# A nanobody against a monooxygenase

## The starting design and how it sits

The starting design is a 118-residue nanobody that lies across a helical surface and a neighbouring strand of its target, a monooxygenase. Every structure and binding outcome here is a computational prediction, and none is measured.

Target sequence: MSKKILQINFKFKVPRTDYEKATFDQFAKPIANVKGLLWKVWIINEEKKEAGGIYLFNDESSLKAYIEGNIVAEVMKHPALSDIDAKIFDVMDKHSNVTHGPIG

Starting nanobody: QVQLQESGGGLVQAGGSLRLSCAASAAVSEFAVYGWYRQAPGKERAAAAAANKRGGTFAADSVKGRFTISRDNAKNTVYLQMNSLKPEDTAVYYCAALYRSGELGVYWGQGTQVTVSS

Computed backbone of the complex, before any changes:
């Protein structure tokens, strides 16, 4: 099956340093072991208090298993986060390859 | 599009109980994550309880042991059982779900008022 992009964005209600420290052990380390995840780029805009990530999954079934699992549920209920948004995109392979996108 | 409609709110005395319902236009068995969020006067909306498709349930520290989230797949409804209610539980309660039926999204209901008098 084709590779999929998951984009999750949210607002955070704590200082950036607290956000970074809290998410490293709770989310970054477990996410590194997610089956079918090829990479995640963590993104942040400190001035807007917005953060999130862009994930490349090997296939849709791996992405589906991730969003149905405990990690995303913890994000959805986390008291320091709000306005959670999640979107799935197909990869435009030809364009991505021409622009050196890290799609495999 | 997924439509979510809350009901069951109202006025209740401290120590009392309420059960909120969230009727869905899509199969709740397919919700990746579903939950109840609340917005108290003058505060930002915050999660109260959530559950995932795998059956895991999660609750905010302020409501642990008092609120229980559940669903009935046959009735396409998500529930929040609220026990031992306190005045600080006064808020508008919203049902929300992470779901994909074509497009992935977080879908929200319109809210139902819960008022807990002392």

Residues are numbered sequentially along each chain, not by an antibody scheme.

In CDR1, the binder's A32 and V33 rest on the target's helices. CDR2 hydrogen-bonds to target A65, G69 and N70 and forms a salt bridge with target E68. CDR3 covers target M76 and the stretch from I84 to I88, and reaches target E60. The framework also contributes: binder Y37 hydrogen-bonds to the backbone of target M76, A47 touches target K77, and E44 pairs with target K13.

Each design adds mutations to the template, the best binder so far, and is compared with it. The template changes only where stated.

## The CDR loops on the helices and strand

Q: Is E30->D + V33->A an improvement over the template for binding the target?

A: No, it is predicted to be a large step backward, with no reliable binding pose. In the template, binder V33 sits against target V72, A73 and M76, while E30 has no lasting partner. Alanine would cover less of that nonpolar patch, a plausible cost, although this design cannot separate the two mutations.

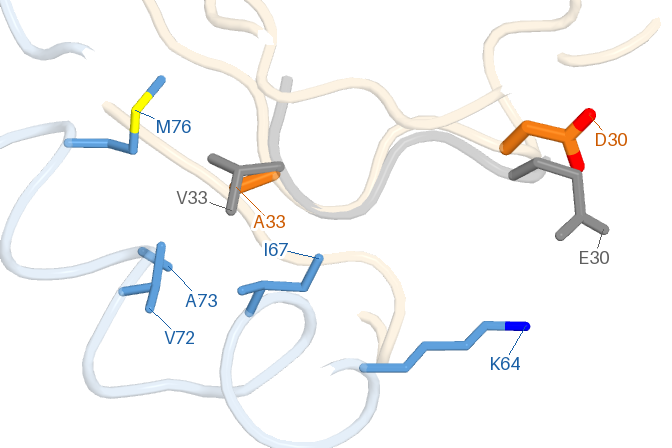
V33->A + E30->D near target V72, A73 and M76, with old side chains in gray, new ones in orange and target residues in blue. Only one of the repeated predictions is pictured each time, with dashes for its possible hydrogen bonds; only those that persist from model to model count as bonds in the text.

Q: With N52->I + F58->I, does the binder become less sticky toward the target?

A: Yes, it is predicted to be far less sticky, and its placement becomes uncertain. Binder N52 hydrogen-bonds to target N70 and the backbone of G69, which an isoleucine side chain cannot do. Binder F58 spreads its flat ring over target N70, A73 and K77. Losing either could matter.

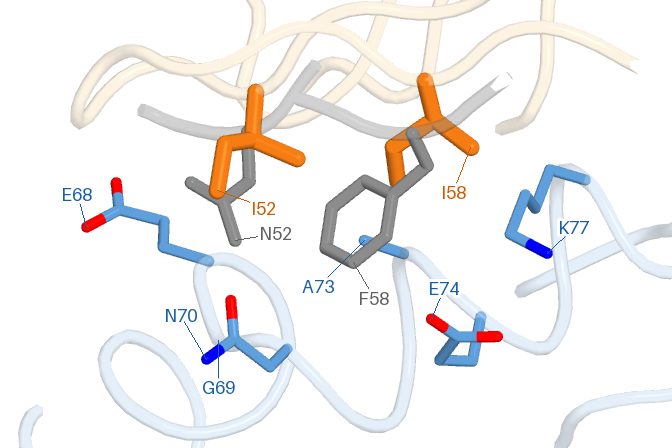
F58->I + N52->I near target G69, N70, A73 and K77.

Q: If L104->W + G105->L go into the binder, is the complex more or less stable?

A: Much less stable, by prediction, with no convincing docked arrangement. Binder L104 lies along target strand residues A86, K87 and I88, and G105 grazes A86. Both replacements add bulk, so crowding is a reasonable guess. Removing glycine may also restrict the loop's shape.

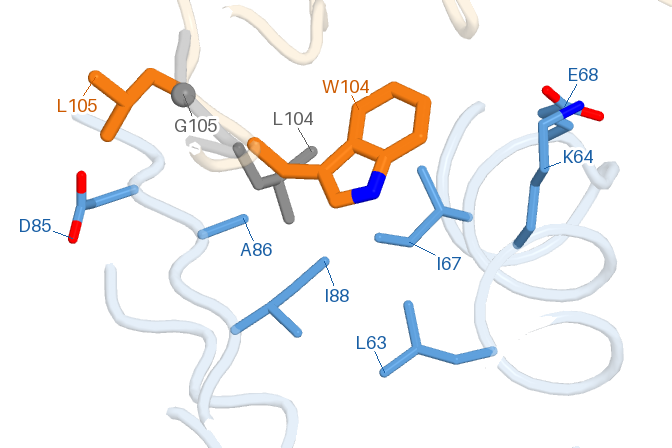
L104->W + G105->L near target I67, A86 and I88.

Q: Verdict on K53->N + A59->Q?

A: Strongly detrimental in the prediction, which finds no dependable pose. Binder K53 lies against target E68 and forms a salt bridge with it, despite the like charge of target K64 nearby. Asparagine is shorter and neutral, so it gives up that pairing. Binder A59 only brushes target K77, and its share in the result is unknown.

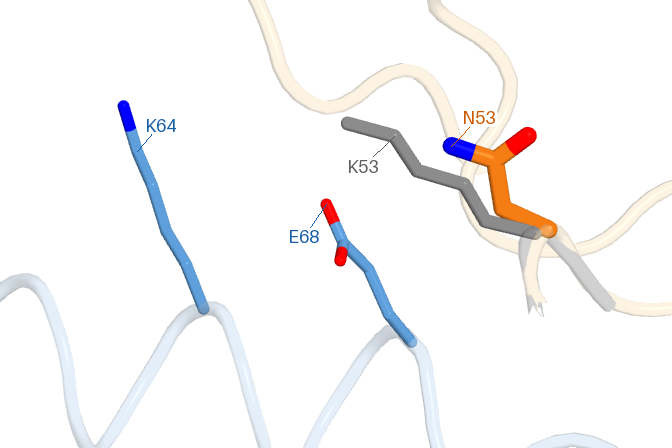
K53->N near target K64 and E68.

Q: After V33->I + V106->F, how well does this binder bind?

A: Less well than before, the prediction says, and its position is unresolved. Both binder valines touch target M76, with V33 also meeting V72 and A73, and V106 meeting I84. The replacements remain hydrophobic, so added size around the methionine may be the difficulty, though either could be responsible.

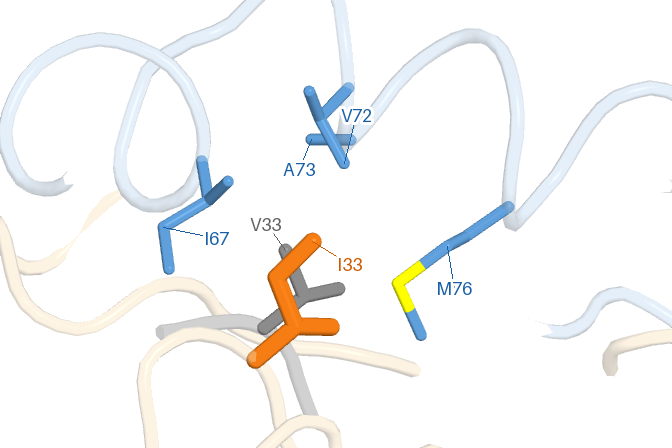
V33->I near target V72, A73 and M76.

Q: What does V106->N do to complex formation?

A: Complex formation is predicted to be strongly disfavoured, and no trustworthy pose emerges. This mutation stands alone, so the loss belongs to binder position 106. Valine touches target M76 and I84, whose nonpolar side chains offer an amide little hydrogen bonding. The site appears to need a hydrophobic partner.

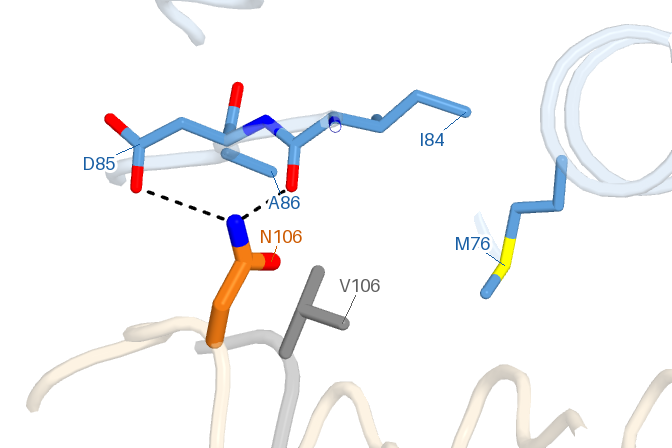
V106->N near target M76 and I84.

Q: Does F58->H + L104->Y improve on the template?

A: No, this is a large predicted step backward, without a settled binding mode. Histidine puts a smaller, more polar ring where binder F58 covers target N70, A73 and K77. Tyrosine puts a larger, rigid group where L104 meets target A86, K87 and I88. Either could spoil the fit.

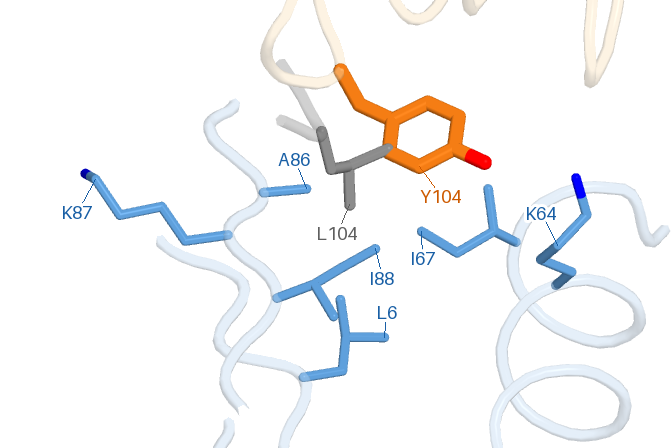
L104->Y near target A86, K87 and I88.

Q: Does F58->Y + L98->V make the binder less sticky?

A: Yes, far less sticky in the model, which cannot place it with confidence. Tyrosine adds a hydroxyl to the ring facing target N70, A73 and K77. Valine shortens binder L98, which lightly touches target I67, V72, M76 and A86. Both changes look conservative, and the contacts do not show which matters.

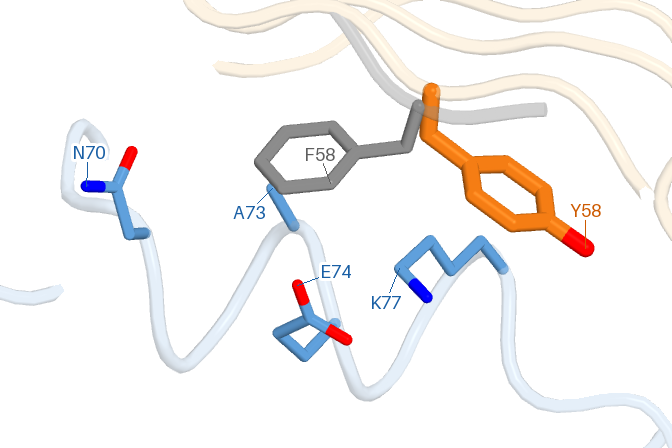
F58->Y near target N70, A73 and K77.

## The CDR2 edge and the CDR3 patch

Q: With K53->S, is the complex more or less stable?

A: It is predicted to be much less stable, with no reliable pose. Serine can match neither the reach nor the charge that binder K53 presents to target E68. As with asparagine, the likely inference is that this pairing is worth more than any relief from repulsion by target K64.

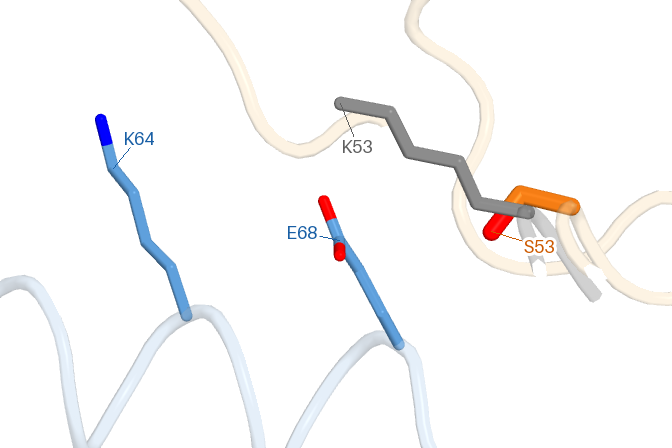
K53->S near target K64 and E68.

Q: Verdict on L98->I?

A: Strongly detrimental, by prediction, and the docking becomes uncertain. Binder L98 makes only glancing contact with target I67, V72, M76 and A86, which hardly explains so large a loss. Isoleucine, like valine, branches next to the backbone, and that may disturb the base of CDR3.

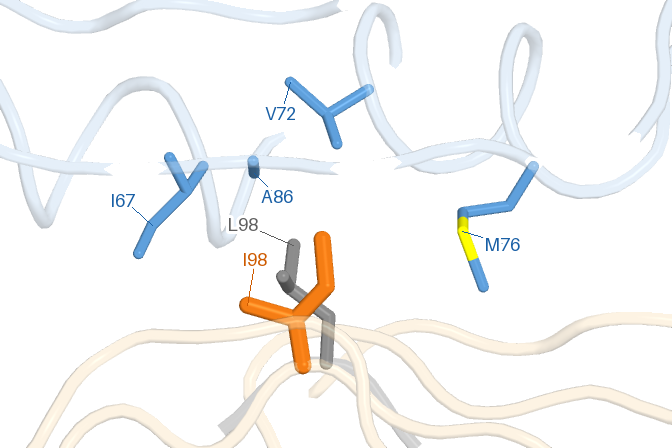
L98->I near target I67, V72, M76 and A86.

Q: How well does the binder bind after G56->D + S101->D?

A: It is expected to bind about as well as before, and the template stays. Neither original residue has a steady target partner. Binder D56 now grazes target N70, while D101 remains out of contact. Binder R54 loses its hydrogen bond to the backbone of target A65 and its contact with G69, apparently at little net cost.

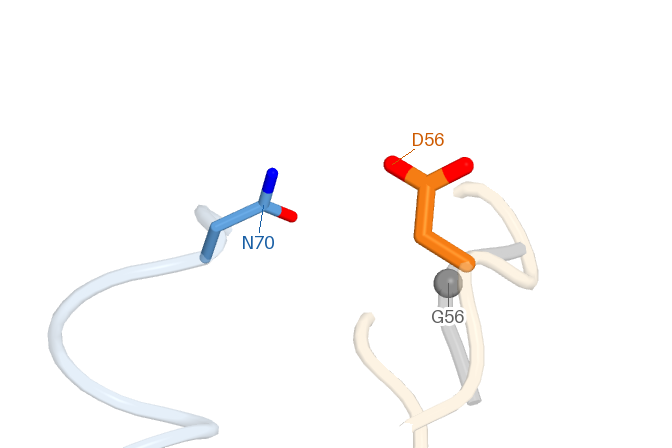
G56->D near target N70.

Q: How does R54->G + L104->E affect complex formation?

A: Complex formation is predicted to be heavily disfavoured, leaving no credible pose. Glycine removes the binder arginine that reaches target A65 and G69. Glutamate brings a charge to the partly nonpolar strand surface at target A86, K87 and I88. Since the previous design tolerates losing R54's contacts, position 104 is the likelier cause, though this is not isolated.

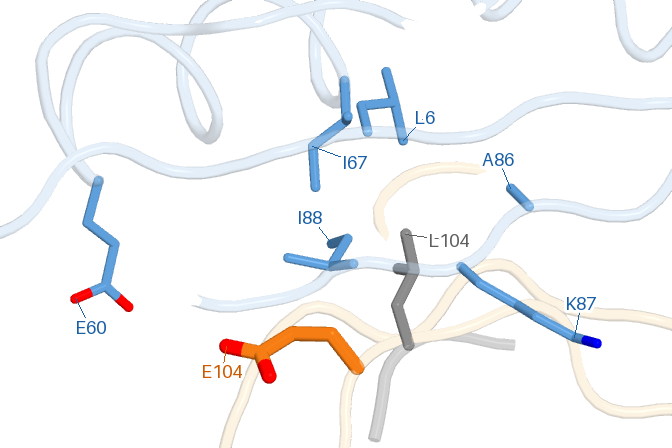
L104->E near target A86, K87 and I88.

Q: Is L104->K + V106->A an improvement for binding?

A: No, the prediction is a large step backward, with the binder's location unresolved. Lysine places a positive charge where leucine meets target A86, K87 and I88, and alanine offers less surface to target M76 and I84. Together they probably weaken the hydrophobic face of CDR3.

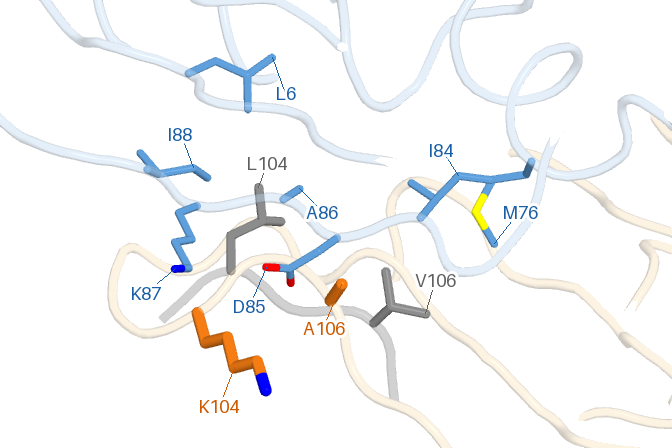
L104->K + V106->A near target M76, I84, A86, K87 and I88.

## Around the helical face

Q: With E30->W, does the binder become less sticky?

A: Yes, it is computed to be far less sticky, and no firm pose is found. Binder E30 has no persistent target contact, so the contacts do not explain this. A large aromatic group may alter CDR1, or the acidic side chain may matter indirectly.

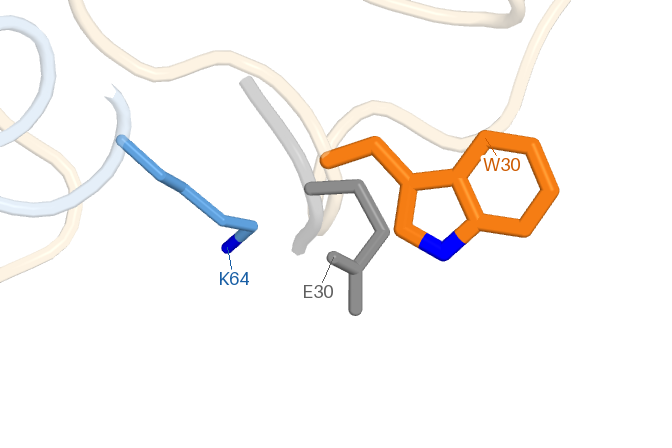
E30->W near target K64.

Q: If A32->F + L104->Y go in, is the complex more or less stable?

A: Less stable, the model suggests, with an uncertain pose. Binder A32 fits against target I67 and E68, where phenylalanine may lack room. Tyrosine again replaces the leucine on target A86, K87 and I88. The drop is milder than with F58->H + L104->Y, but neither design tests tyrosine alone.

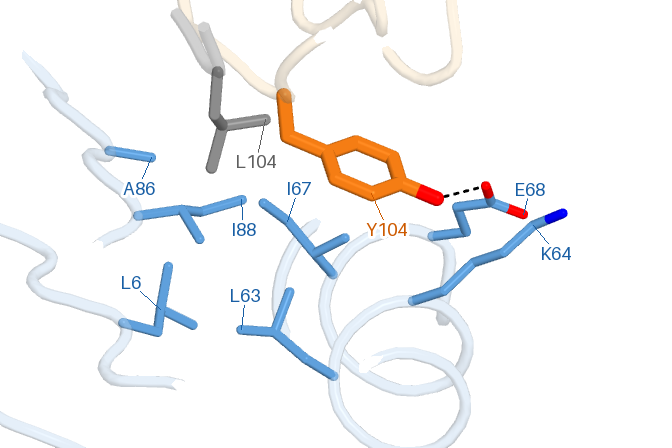
L104->Y near target I67, A86 and I88.

Q: Verdict on R100->N + V106->I?

A: Beneficial in the prediction, and this design becomes the template. Binder R100 forms a salt bridge with target E60 and leans on I88, but also sits near the like charge of target K4. N100 gives up both charge interactions and only skims I88. Binder I106 keeps valine's contacts with target M76 and I84. The gain could come from reduced repulsion, slightly fuller hydrophobic packing, or both.

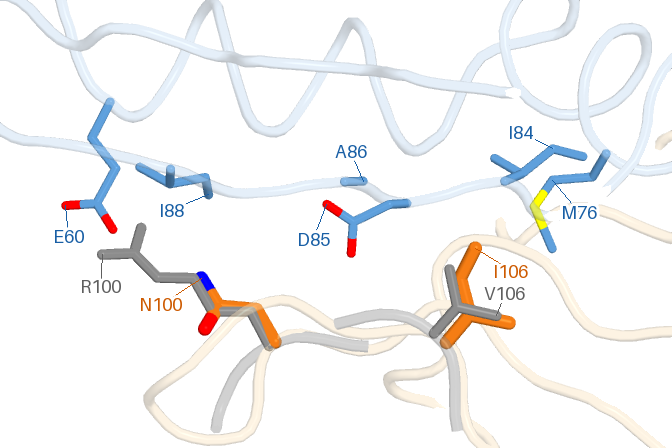
V106->I + R100->N near target E60, M76, I84 and I88.

Q: After N100->Y, how well does this binder bind?

A: Better than before, by prediction, so Y100 joins the template. Where asparagine only skims target I88, tyrosine lies against target E60, K64, I67 and I88 and hydrogen-bonds to E60. A neutral ring with a polar tip seems to suit this mixture of charged groups and nonpolar surface. Elsewhere, binder E44 gains packing contact with target K13.

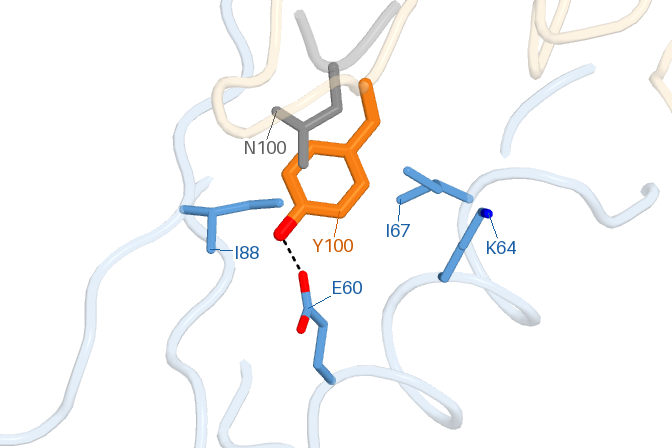
N100->Y near target E60, K64, I67 and I88.

Q: What does E30->D + A50->V do to complex formation?

A: Complex formation is predicted to be strongly favoured, and both mutations enter the template. Binder A50 only grazes target K77, whereas V50 sits firmly against it, plausibly using the lysine's hydrocarbon stem. Binder L98 also settles onto target M76, while E44 loses its packing against target K13. D30, like E30, has no steady partner. The contacts point to valine, but no design isolates it. Tolerance of D30 here also makes V33->A the likelier cause of the first design's loss.

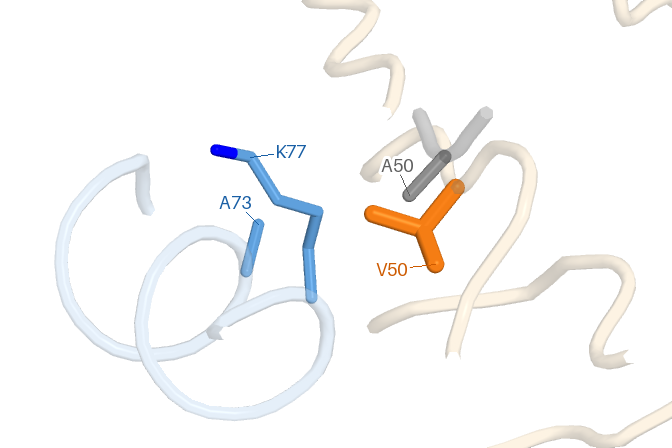
A50->V near target A73 and K77.

Q: Is A59->P + Y100->E an improvement over the template?

A: No, it is predicted to be on par, and the template is kept. Binder P59 brushes target K77 as alanine does. E100 gives up tyrosine's contacts with target E60 and I88, makes a backbone-mediated hydrogen bond with K64, and lies against E68 despite their like charges. Binder V50 gains contact with target A73, and binder K53 is no longer close to target K64. These gains and losses may cancel.

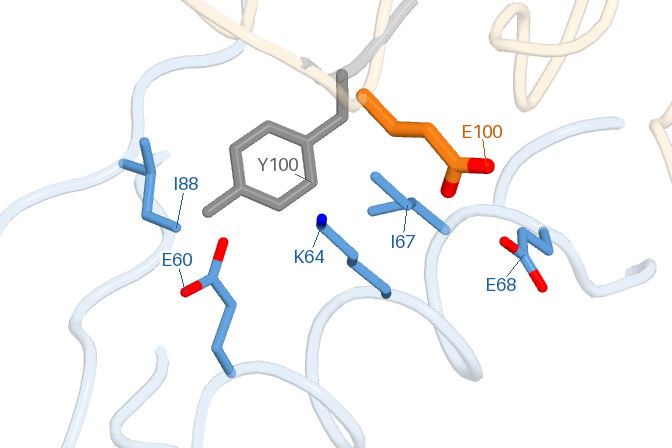
Y100->E near target E60, K64, E68 and I88.

## The whole interface

The best design overall carries E30->D + A50->V + R100->Y + V106->I. It is predicted to bind far better than the starting nanobody, and its interface is modelled with confidence.

Final nanobody: QVQLQESGGGLVQAGGSLRLSCAASAAVSDFAVYGWYRQAPGKERAAAAVANKRGGTFAADSVKGRFTISRDNAKNTVYLQMNSLKPEDTAVYYCAALYYSGELGIYWGQGTQVTVSS

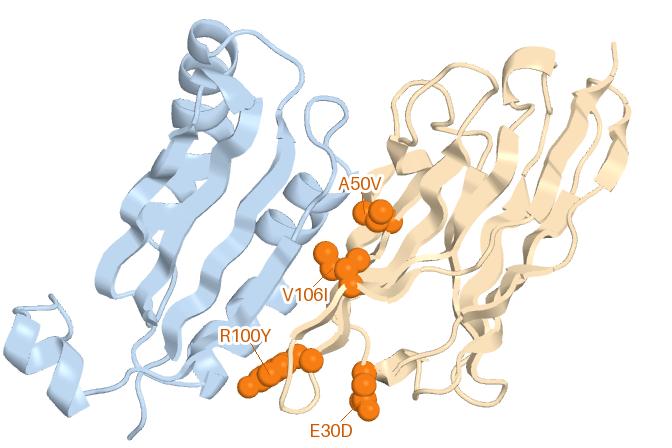
The whole final complex, with the target in pale blue, the binder in pale orange and side chains that differ from the start as orange spheres.

## What this target wants from a binder

The predictions favour closely fitted hydrophobic side chains around target M76 and the nearby strand: binder V33, L98, L104 and I106, with a small A32 against target I67 and E68. Around target K77, they favour designs with V50 and F58. Several of these preferences rest on paired mutations, so they are less certain for any one position.

The favoured designs keep their polar anchors: binder K53 paired with target E68, N52 hydrogen-bonded to target G69 and N70, Y37 to the backbone of target M76, and E44 paired with target K13. The last two are never varied. At binder position 100, tyrosine is predicted to beat asparagine, although a design with glutamate and P59 does about as well.

The clearest things to avoid, each a large predicted loss by itself, are serine at binder position 53, isoleucine at 98, asparagine at 106 and tryptophan at 30. Designs with aromatic or charged residues at binder position 104, or any tested replacement for V33 or F58, also fare worse. Overall, the predictions favour keeping the polar anchors and adding modest nonpolar surface where the target has room.